# Designing a minibinder for a PapB/FocB family regulator

The target is a PapB/FocB family fimbrial expression transcriptional regulator from Edwardsiella.

Target sequence: MNENRLSDRKHIDRFLYPGKVPIEHFEMLVELSGIRSKRVIMALERYLVGGEKRKTLCETNAVSLSYFSVKLKQLHNCSVLVMKLCPYYDFSLAKNKNDK

Starting binder: SPELEELLRMLRGVRTEDDVFEAMLEIADVVDSERVFRRVLDELREIERRASGKRRGKIRFLIAFLIYWFHKFH

In silico complex, binder last:
Amino acid sequence: MNENRLSDRKHIDRFLYPGKVPIEHFEMLVELSGIRSKRVIMALERYLVGGEKRKTLCETNAVSLSYFSVKLKQLHNCSVLVMKLCPYYDFSLAKNKNDK
Amino acid sequence: SPELEELLRMLRGVRTEDDVFEAMLEIADVVDSERVFRRVLDELREIERRASGKRRGKIRFLIAFLIYWFHKFH
């Protein structure tokens, strides 16, 4: 039932929606992904941070739609992996609930 | 619209996880009104009724994504 990572309902609200990714979030995902092409990084930023349409930004940046989709999936997979890593970090240390 | 017809054709062909990802991207690009939303939802529900196994699960996921995305951002 939960074999498909992309089909997992728990990831719907964590999908990288166009124009809805803050720039600092985007920059960290790029760093984690290892994507190095400045042209591709700019196209991804215009999409995820800026909200430009894929077809338009690929035409203006000379990046094929298929190649763009491969790199976007790479960022998405990084984001999913970060969420899967969260249980191994204790965020409660940043907020002390007990006073004694 | 040509964009909507392309999306509907793409949905009929969804089989793999890569197909699901591409469909999510196209939904986000194309679905911008309640009328388009209803047309896409109707198509996905029809595909769901005819599908079985893992394909049906993928179609059910796309239905959930469409509903979530539309209500969140529209």
């Amino acid at each position: 039932m939960n074999e498909n990572r992309l089909s997992d309902r728990k990831h719907i609200d964590r999908f990288l929606y166009p124009g809805k990714v803050p720039i600092e979030h985007f920059e960290m995902l790029v760093e984690l992904s290892g994507i190095r092409s400045k042209r591709v990084i700019m196209a991804l930023e215009r999409y995820l941070v800026g909200g430009e349409k894929r077809k338009t930004l690929c035409e203006t940046n000379a990046v094929s739609l298929s190649y763009f989709s491969v790199k976007l999936k790479q960022l998405h997979n990084c984001s999913v992996l970060v969420m899967k890593l969260c249980p191994y970090y204790d965020f409660s240390l940043a907020k002390n609930k007990n006073d004694k | 619209s040509p964009e909507l017809e392309e999306l509907l054709r793409m949905l009929r062909g969804v089989r793999t996880e890569d197909d699901v990802f591409e469909a999510m991207l196209e939904i986000a690009d194309v679905v911008d009104s309640e009328r388009v939303f209803r047309r896409v939802l109707d198509e996905l529900r029809e595909i769901e009724r005819r599908a079985s196994g893992k394909r049906r699960g993928k179609i059910r996921f796309l239905i959930a994504f469409l509903i979530y995305w539309f209500h969140k951002f529209h």

All structures and binding changes described here are computed predictions, not measurements.

## Serine 33 to aspartate, lysine 58 to arginine

Neither binder residue, Ser33 in a loop or Lys58 in helix 4, holds a steady target contact. With both mutations, predicted affinity is essentially unchanged. Asp33 also makes no steady contact, while Arg58 lies near the like charge of target Arg5, at no evident cost. The starting binder remains the parent sequence.

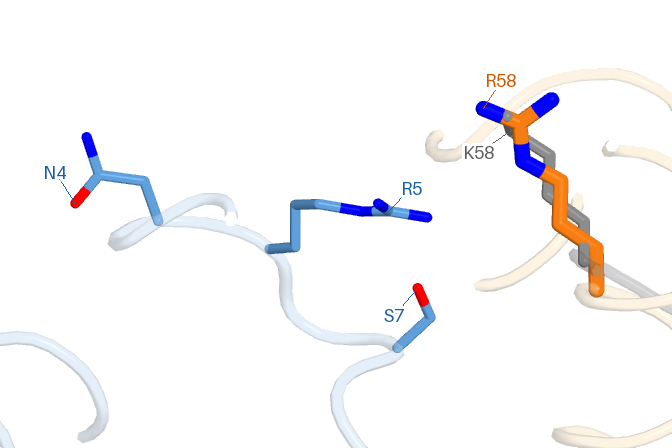
Lysine 58 to arginine near target Asn4, Arg5 and Ser7, with the old side chain gray, the new one orange and target residues blue. In every panel, a dashed line is a polar contact in that particular model; the text goes by what most predictions agree on, which may be fewer bonds.

## Glutamate 17 to alanine, phenylalanine 65 to methionine

Binder Glu17, in helix 2, rests against target Leu6 and hydrogen-bonds to Ser7; Phe65, in helix 4, meets target Phe15 and Tyr17. The variant's predicted affinity comes out ahead, and it becomes the parent sequence. Ala17 makes no steady contact, and Met65 settles against target Ile12 and Tyr17. Flexible methionine may suit this hydrophobic patch better than a rigid ring, although the two mutations are not separated.

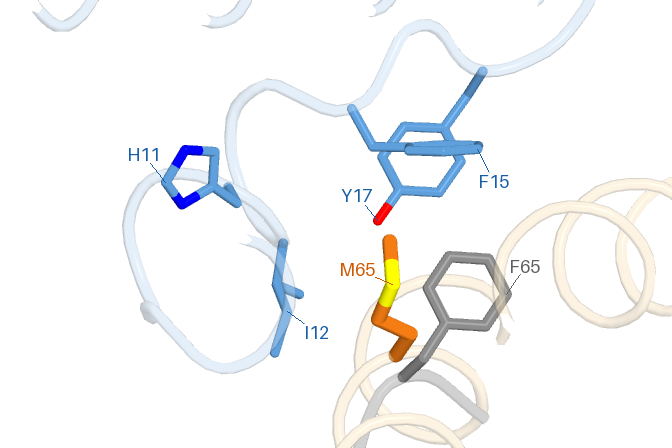
Phenylalanine 65 to methionine beside target His11, Ile12, Phe15 and Tyr17.

## Leucine 25 to arginine, methionine 65 to valine, tryptophan 69 to glycine

Binder Leu25, in helix 2, lies against target Arg54 and Leu72. Met65 touches target Ile12 and Tyr17, and Trp69 shares that tyrosine. These mutations severely impair predicted binding, leaving no reliably placed complex. Putting a positive charge near target Arg54 and stripping hydrophobic surface from helix 4 are both plausible causes.

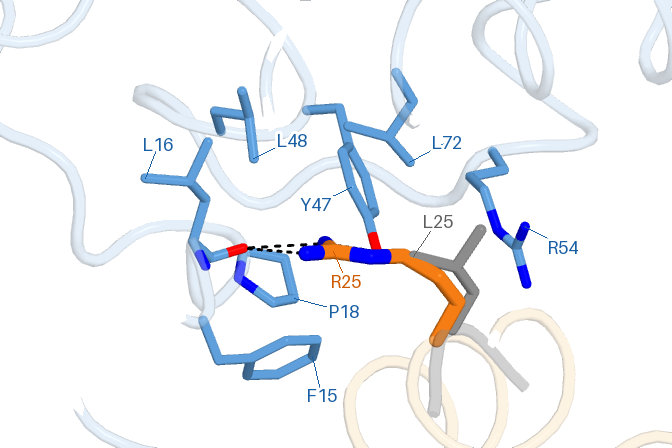
Leucine 25 to arginine among target Phe15, Tyr47, Arg54 and Leu72.

## Proline 2 to glutamate, alanine 17 to glutamate, methionine 65 to phenylalanine

Binder Pro2 and Ala17 have no steady partners, while Met65 contacts target Ile12 and Tyr17. Once these mutations are in, affinity is predicted to be lower. Glu2 stays free, Glu17 hydrogen-bonds to target Ser7, and Phe65 trades target Ile12 for Phe15. This largely restores the starting interface, again suggesting that its extra contacts make for no better fit.

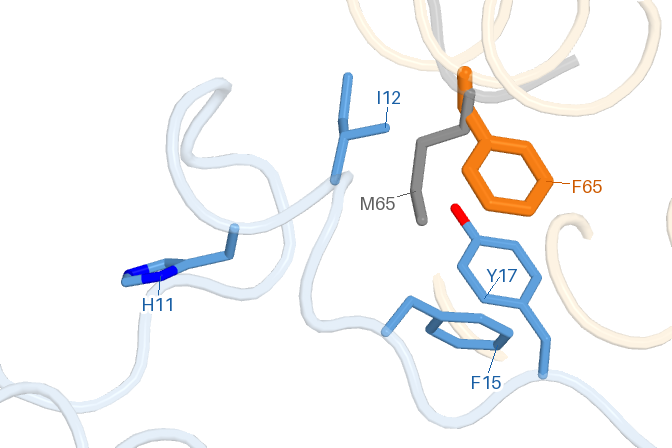
Methionine 65 to phenylalanine beside target Ile12, Phe15 and Tyr17.

## Alanine 17 to valine, methionine 24 to alanine

In the binder's helix 2, Ala17 lacks a steady partner and Met24 leans on target Phe15. The variant falls far behind the parent sequence in predicted affinity, and its docking is uncertain. Alanine is probably too short to cover that ring, though valine, a poorer helix former, may also contribute.

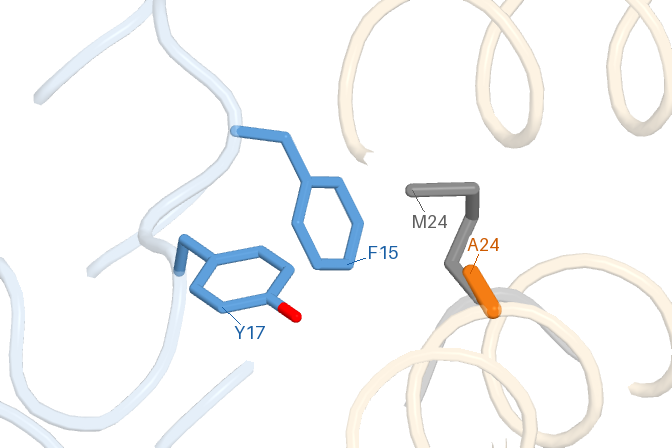
Methionine 24 to alanine beside target Phe15 and Tyr17.

## Phenylalanine 21 to lysine, leucine 25 to alanine

Binder Phe21, in helix 2, nestles among target Phe15, Leu72, Lys73 and His76; Leu25 meets target Arg54 and Leu72. The mutations impair predicted binding. The binder shifts, with Lys21 keeping only target Phe15 and Ala25 just grazing Tyr47 and Arg54. Losing two neighboring hydrophobic side chains likely loosens the center of the interface.

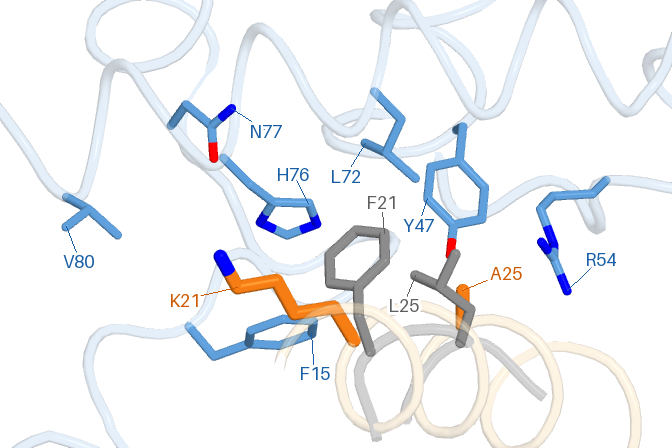
Phenylalanine 21 to lysine and leucine 25 to alanine near target Phe15, Tyr47, Arg54, Leu72 and His76.

## Glutamate 22 to alanine, lysine 58 to isoleucine, phenylalanine 73 to tyrosine

Binder Glu22 hydrogen-bonds to target Ser69, Lys58 has no steady partner, and Phe73, at the end of helix 4, touches target Tyr17 and Lys20. With these mutations, predicted affinity is much lower and no convincing binding mode emerges. The lost hydrogen bond or the added hydroxyl could matter, but the cause is unresolved.

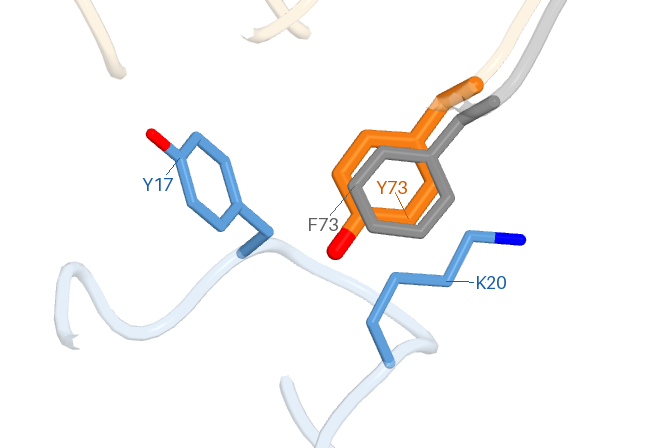
Phenylalanine 73 to tyrosine beside target Tyr17 and Lys20.

## Glutamate 6 to proline, phenylalanine 61 to leucine

Binder Glu6, in helix 1, forms a salt bridge with target Lys55, and Phe61, in helix 4, rests on target Ile12. The variant comes out far ahead in predicted affinity and becomes the parent sequence. Pro6 makes no steady contact, and Leu61 sits against target Asp8. Binder Met24 gains target Tyr17, while Leu25 gains Pro18 and releases Arg54. The smaller leucine may let the helices seat better, though proline could also alter the fit.

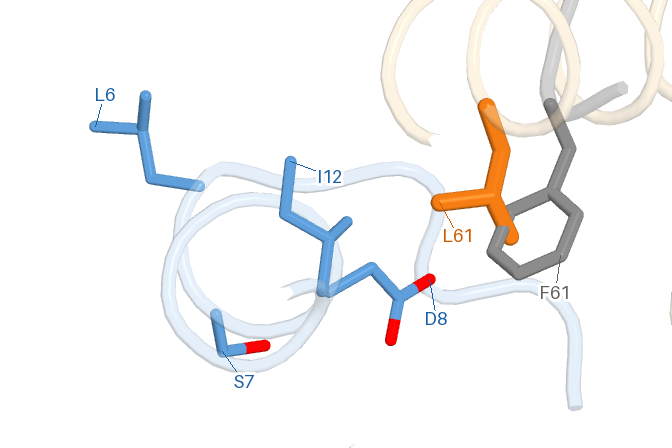
Phenylalanine 61 to leucine near target Leu6, Ser7, Asp8 and Ile12.

## Leucine 61 to tyrosine, methionine 65 to phenylalanine

Binder Leu61 touches target Asp8, and Met65 now lies against target Ile12 and Phe15. The mutations sharply impair predicted binding. Tyr61 adds target Ile12 and Phe65 adds Tyr17, but binder Met24 loses target Tyr17, and Leu25 loses Phe15 and Pro18. The bulky rings on helix 4 seem to gain contacts at the expense of helix 2.

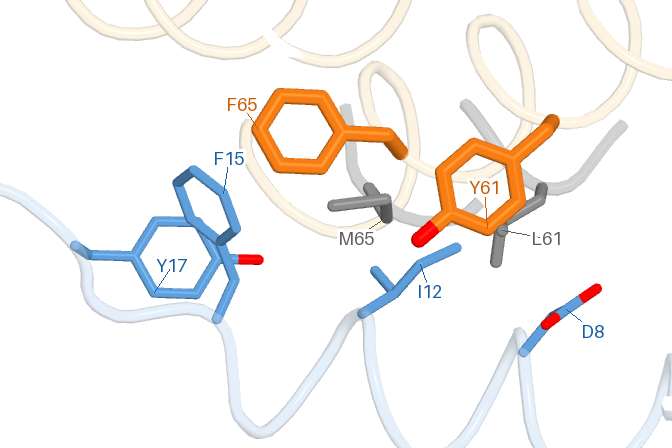
Leucine 61 to tyrosine and methionine 65 to phenylalanine beside target Asp8, Ile12, Phe15 and Tyr17.

## Lysine 54 to glutamate, methionine 65 to phenylalanine

Binder Lys54, in helix 4, has no steady partner; Met65 contacts target Ile12 and Phe15. With both mutations, affinity is expected to be much lower. Glu54 stays free, while Phe65 again reaches target Tyr17, and binder Met24 and Leu25 again lose target Tyr17 and Pro18, respectively. The repetition implicates the ring, without excluding an effect of the charge reversal.

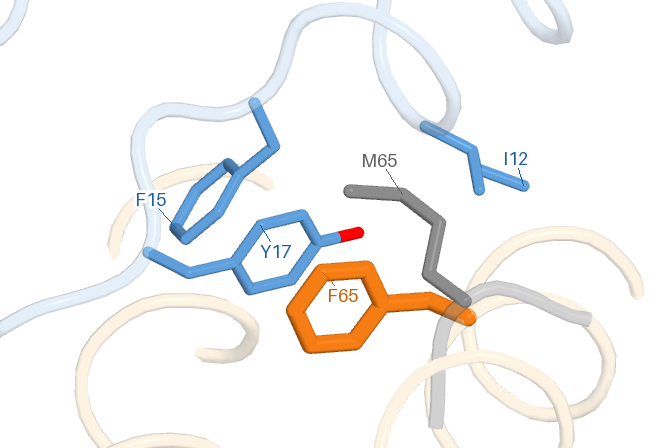
Methionine 65 to phenylalanine against target Ile12, Phe15 and Tyr17.

## Methionine 24 to glutamine, leucine 61 to tyrosine

Binder Met24 spans target Phe15 and Tyr17, and Leu61 meets target Asp8. This variant trails the parent sequence by a wide margin in predicted affinity. Gln24 keeps only target Phe15, and Tyr61 moves onto Ile12. Binder Glu22 gains polar bonds to target Arg54 and Ser69, but these apparently cannot offset a polar amide against an aromatic patch, extra bulk at 61, or both.

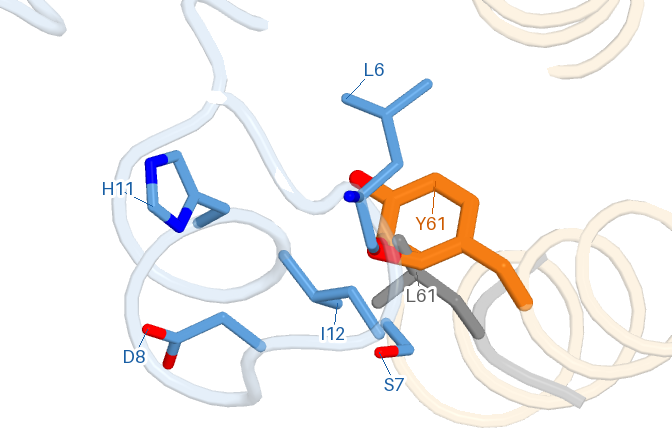
Leucine 61 to tyrosine near target Asp8, His11 and Ile12.

## Aspartate 18 to glutamate, leucine 25 to arginine, lysine 54 to phenylalanine

Binder Asp18 pairs with target Lys73, Leu25 sits among target Phe15, Pro18, Tyr47 and Leu72, and Lys54 is free. The mutations greatly impair predicted binding, and the binder cannot be placed reliably. Both Arg25 variants end this way, suggesting that this largely hydrophobic pocket tolerates charge poorly, though neither tests arginine alone.

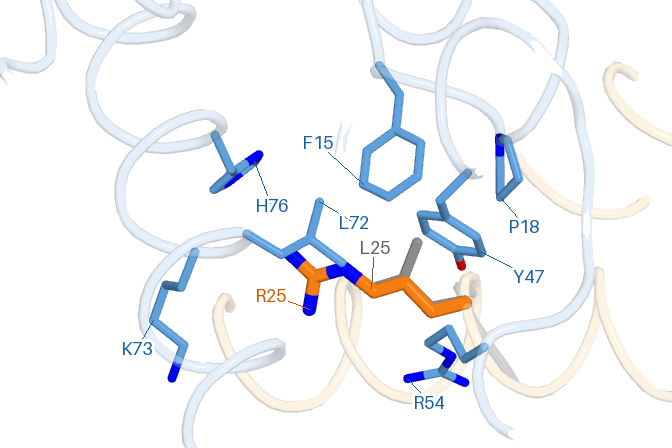
Leucine 25 to arginine, laid onto the parent sequence's pose, among target Phe15, Pro18, Tyr47, Arg54 and Leu72.

## Alanine 17 to glutamate, phenylalanine 21 to tyrosine, lysine 54 to glutamine

Binder Ala17 and Lys54 lack steady partners, while Phe21 contacts target Phe15, Leu72, Lys73 and His76. With these mutations, predicted affinity is higher, and the variant becomes the parent sequence. Glu17 now hydrogen-bonds to target His11 and forms a salt bridge with Arg14. Tyr21 keeps the old ring's partners except Leu72, and Gln54 stays free. Glutamate may be more useful with these partners than it was beside target Ser7, but its share of the gain is unknown.

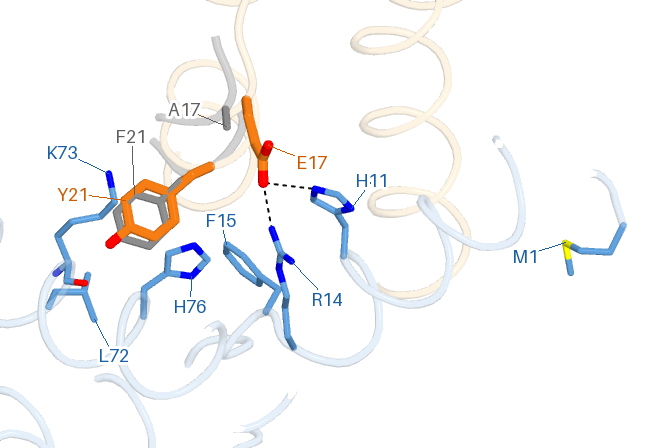
Alanine 17 to glutamate and phenylalanine 21 to tyrosine near target His11, Arg14, Phe15, Lys73 and His76.

## Aspartate 18 to glutamine, tyrosine 21 to aspartate

Binder Asp18 forms a salt bridge with target Lys73, and Tyr21 lies against target Phe15, Lys73 and His76. The variant comes out behind in predicted affinity. Gln18 only brushes target Lys73, while Asp21 touches Phe15 and hydrogen-bonds to His11. Binder Glu17 also loses its pairing with target Arg14. The new contacts probably cannot replace the ring and the lost salt bridges.

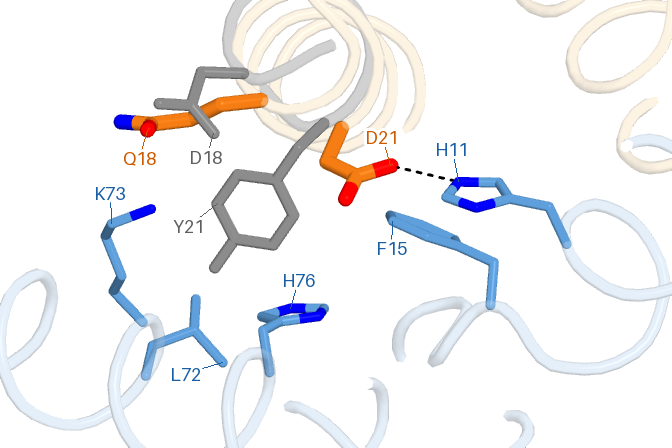
Aspartate 18 to glutamine and tyrosine 21 to aspartate near target His11, Phe15, Lys73 and His76.

## Methionine 24 to tyrosine, alanine 64 to valine, phenylalanine 73 to tyrosine

Binder Met24 touches target Phe15, Ala64 grazes target Ile12, and Phe73 meets target Tyr17 and Lys20. The mutations strongly impair predicted binding. Tyr24 moves to target Tyr17 and Val64 presses on Ile12, while Tyr73 has no steady partner. The binder shifts, separating its Glu17 from target His11, perhaps because the added bulk cannot fit the previous arrangement.

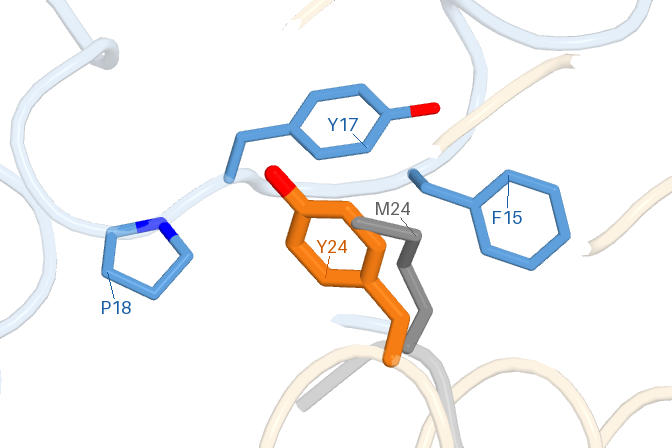
Methionine 24 to tyrosine beside target Phe15, Tyr17 and Pro18.

## Aspartate 29 to glutamine, alanine 64 to isoleucine, methionine 65 to leucine

Binder Asp29, in helix 2, makes a backbone hydrogen bond with target Lys53 and a salt bridge with Arg54. Ala64 skims target Ile12, and Met65 contacts Ile12 and Phe15. Once these mutations are in, predicted affinity is far lower, with no dependable docking. Glutamine removes the charge that pairs with target Arg54, and the branched side chains may crowd Ile12; either could be responsible.

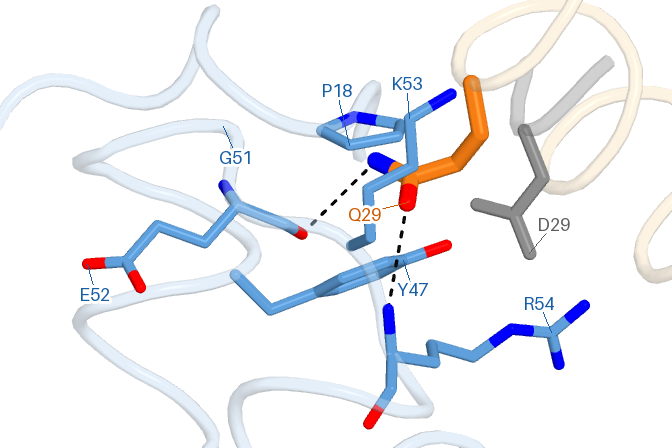
Aspartate 29 to glutamine near target Tyr47, Lys53 and Arg54.

## Tyrosine 21 to serine, tryptophan 69 to methionine

Binder Tyr21 rests among target Phe15, Lys73 and His76, and Trp69 against target Tyr17. The variant's predicted affinity falls behind that of the parent sequence. Met69 still reaches target Tyr17, but Ser21 holds no steady contact, and binder Glu17 loses target His11 and Arg14. As with lysine and aspartate, losing the ring at 21 is a likely cause.

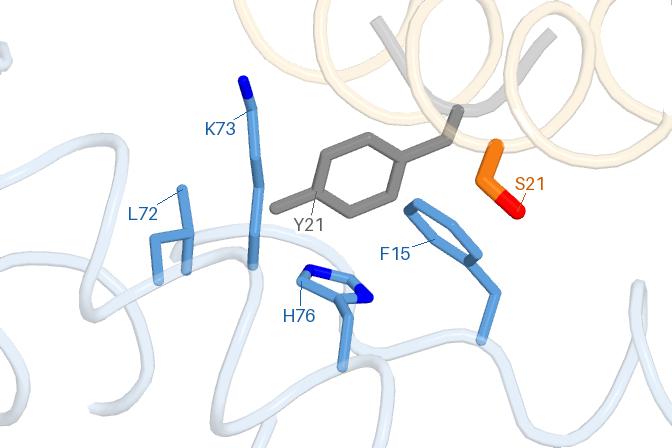
Tyrosine 21 to serine near target Phe15, Leu72, Lys73 and His76.

## What this target wants from a binder

The best design carries glutamate 6 to proline, phenylalanine 21 to tyrosine, lysine 54 to glutamine, phenylalanine 61 to leucine and phenylalanine 65 to methionine, with Glu17 restored. It is predicted to bind far better than the starting binder, through a confidently modelled interface.

Final binder: SPELEPLLRMLRGVRTEDDVYEAMLEIADVVDSERVFRRVLDELREIERRASGQRRGKIRLLIAMLIYWFHKFH

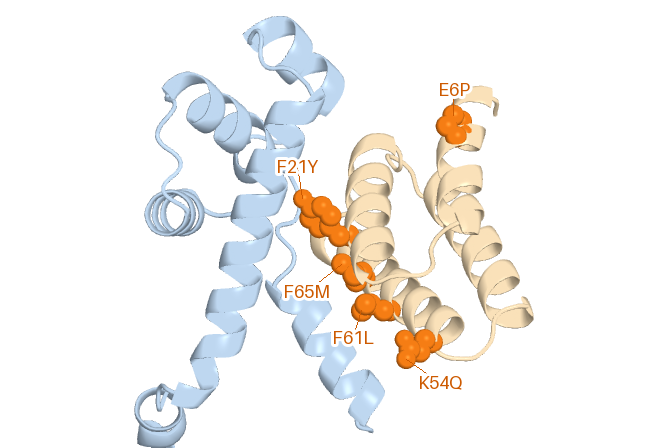
The final complex, with the target pale blue, the binder pale orange and side chains that differ from the start as orange spheres.

The predictions favor a hydrophobic center on binder helix 2: an aromatic ring at 21 against target Phe15, Lys73 and His76, methionine at 24 against Phe15, and leucine at 25 against Phe15, Tyr47 and Leu72. Acidic side chains flank it, with binder Glu17 meeting target His11 and Arg14, Asp18 meeting Lys73, and Glu26 and Asp29 meeting Arg54.

On helix 4, they favor leucine at 61 beside target Asp8 and His11, methionine at 65 against Ile12 and Phe15, and a small residue at 64. The binder's aromatic Tyr68, Trp69 and Phe73 stay gathered around target Tyr17.

They disfavor rings at binder positions 61 and 65, arginine or alanine at 25, loss of the ring at 21, and neutralizing Asp18 or Asp29. Alanine, glutamine and tyrosine at 24, and tyrosine at 73, also appear only in variants predicted to bind much worse. Because every variant combines mutations, each preference remains an inference.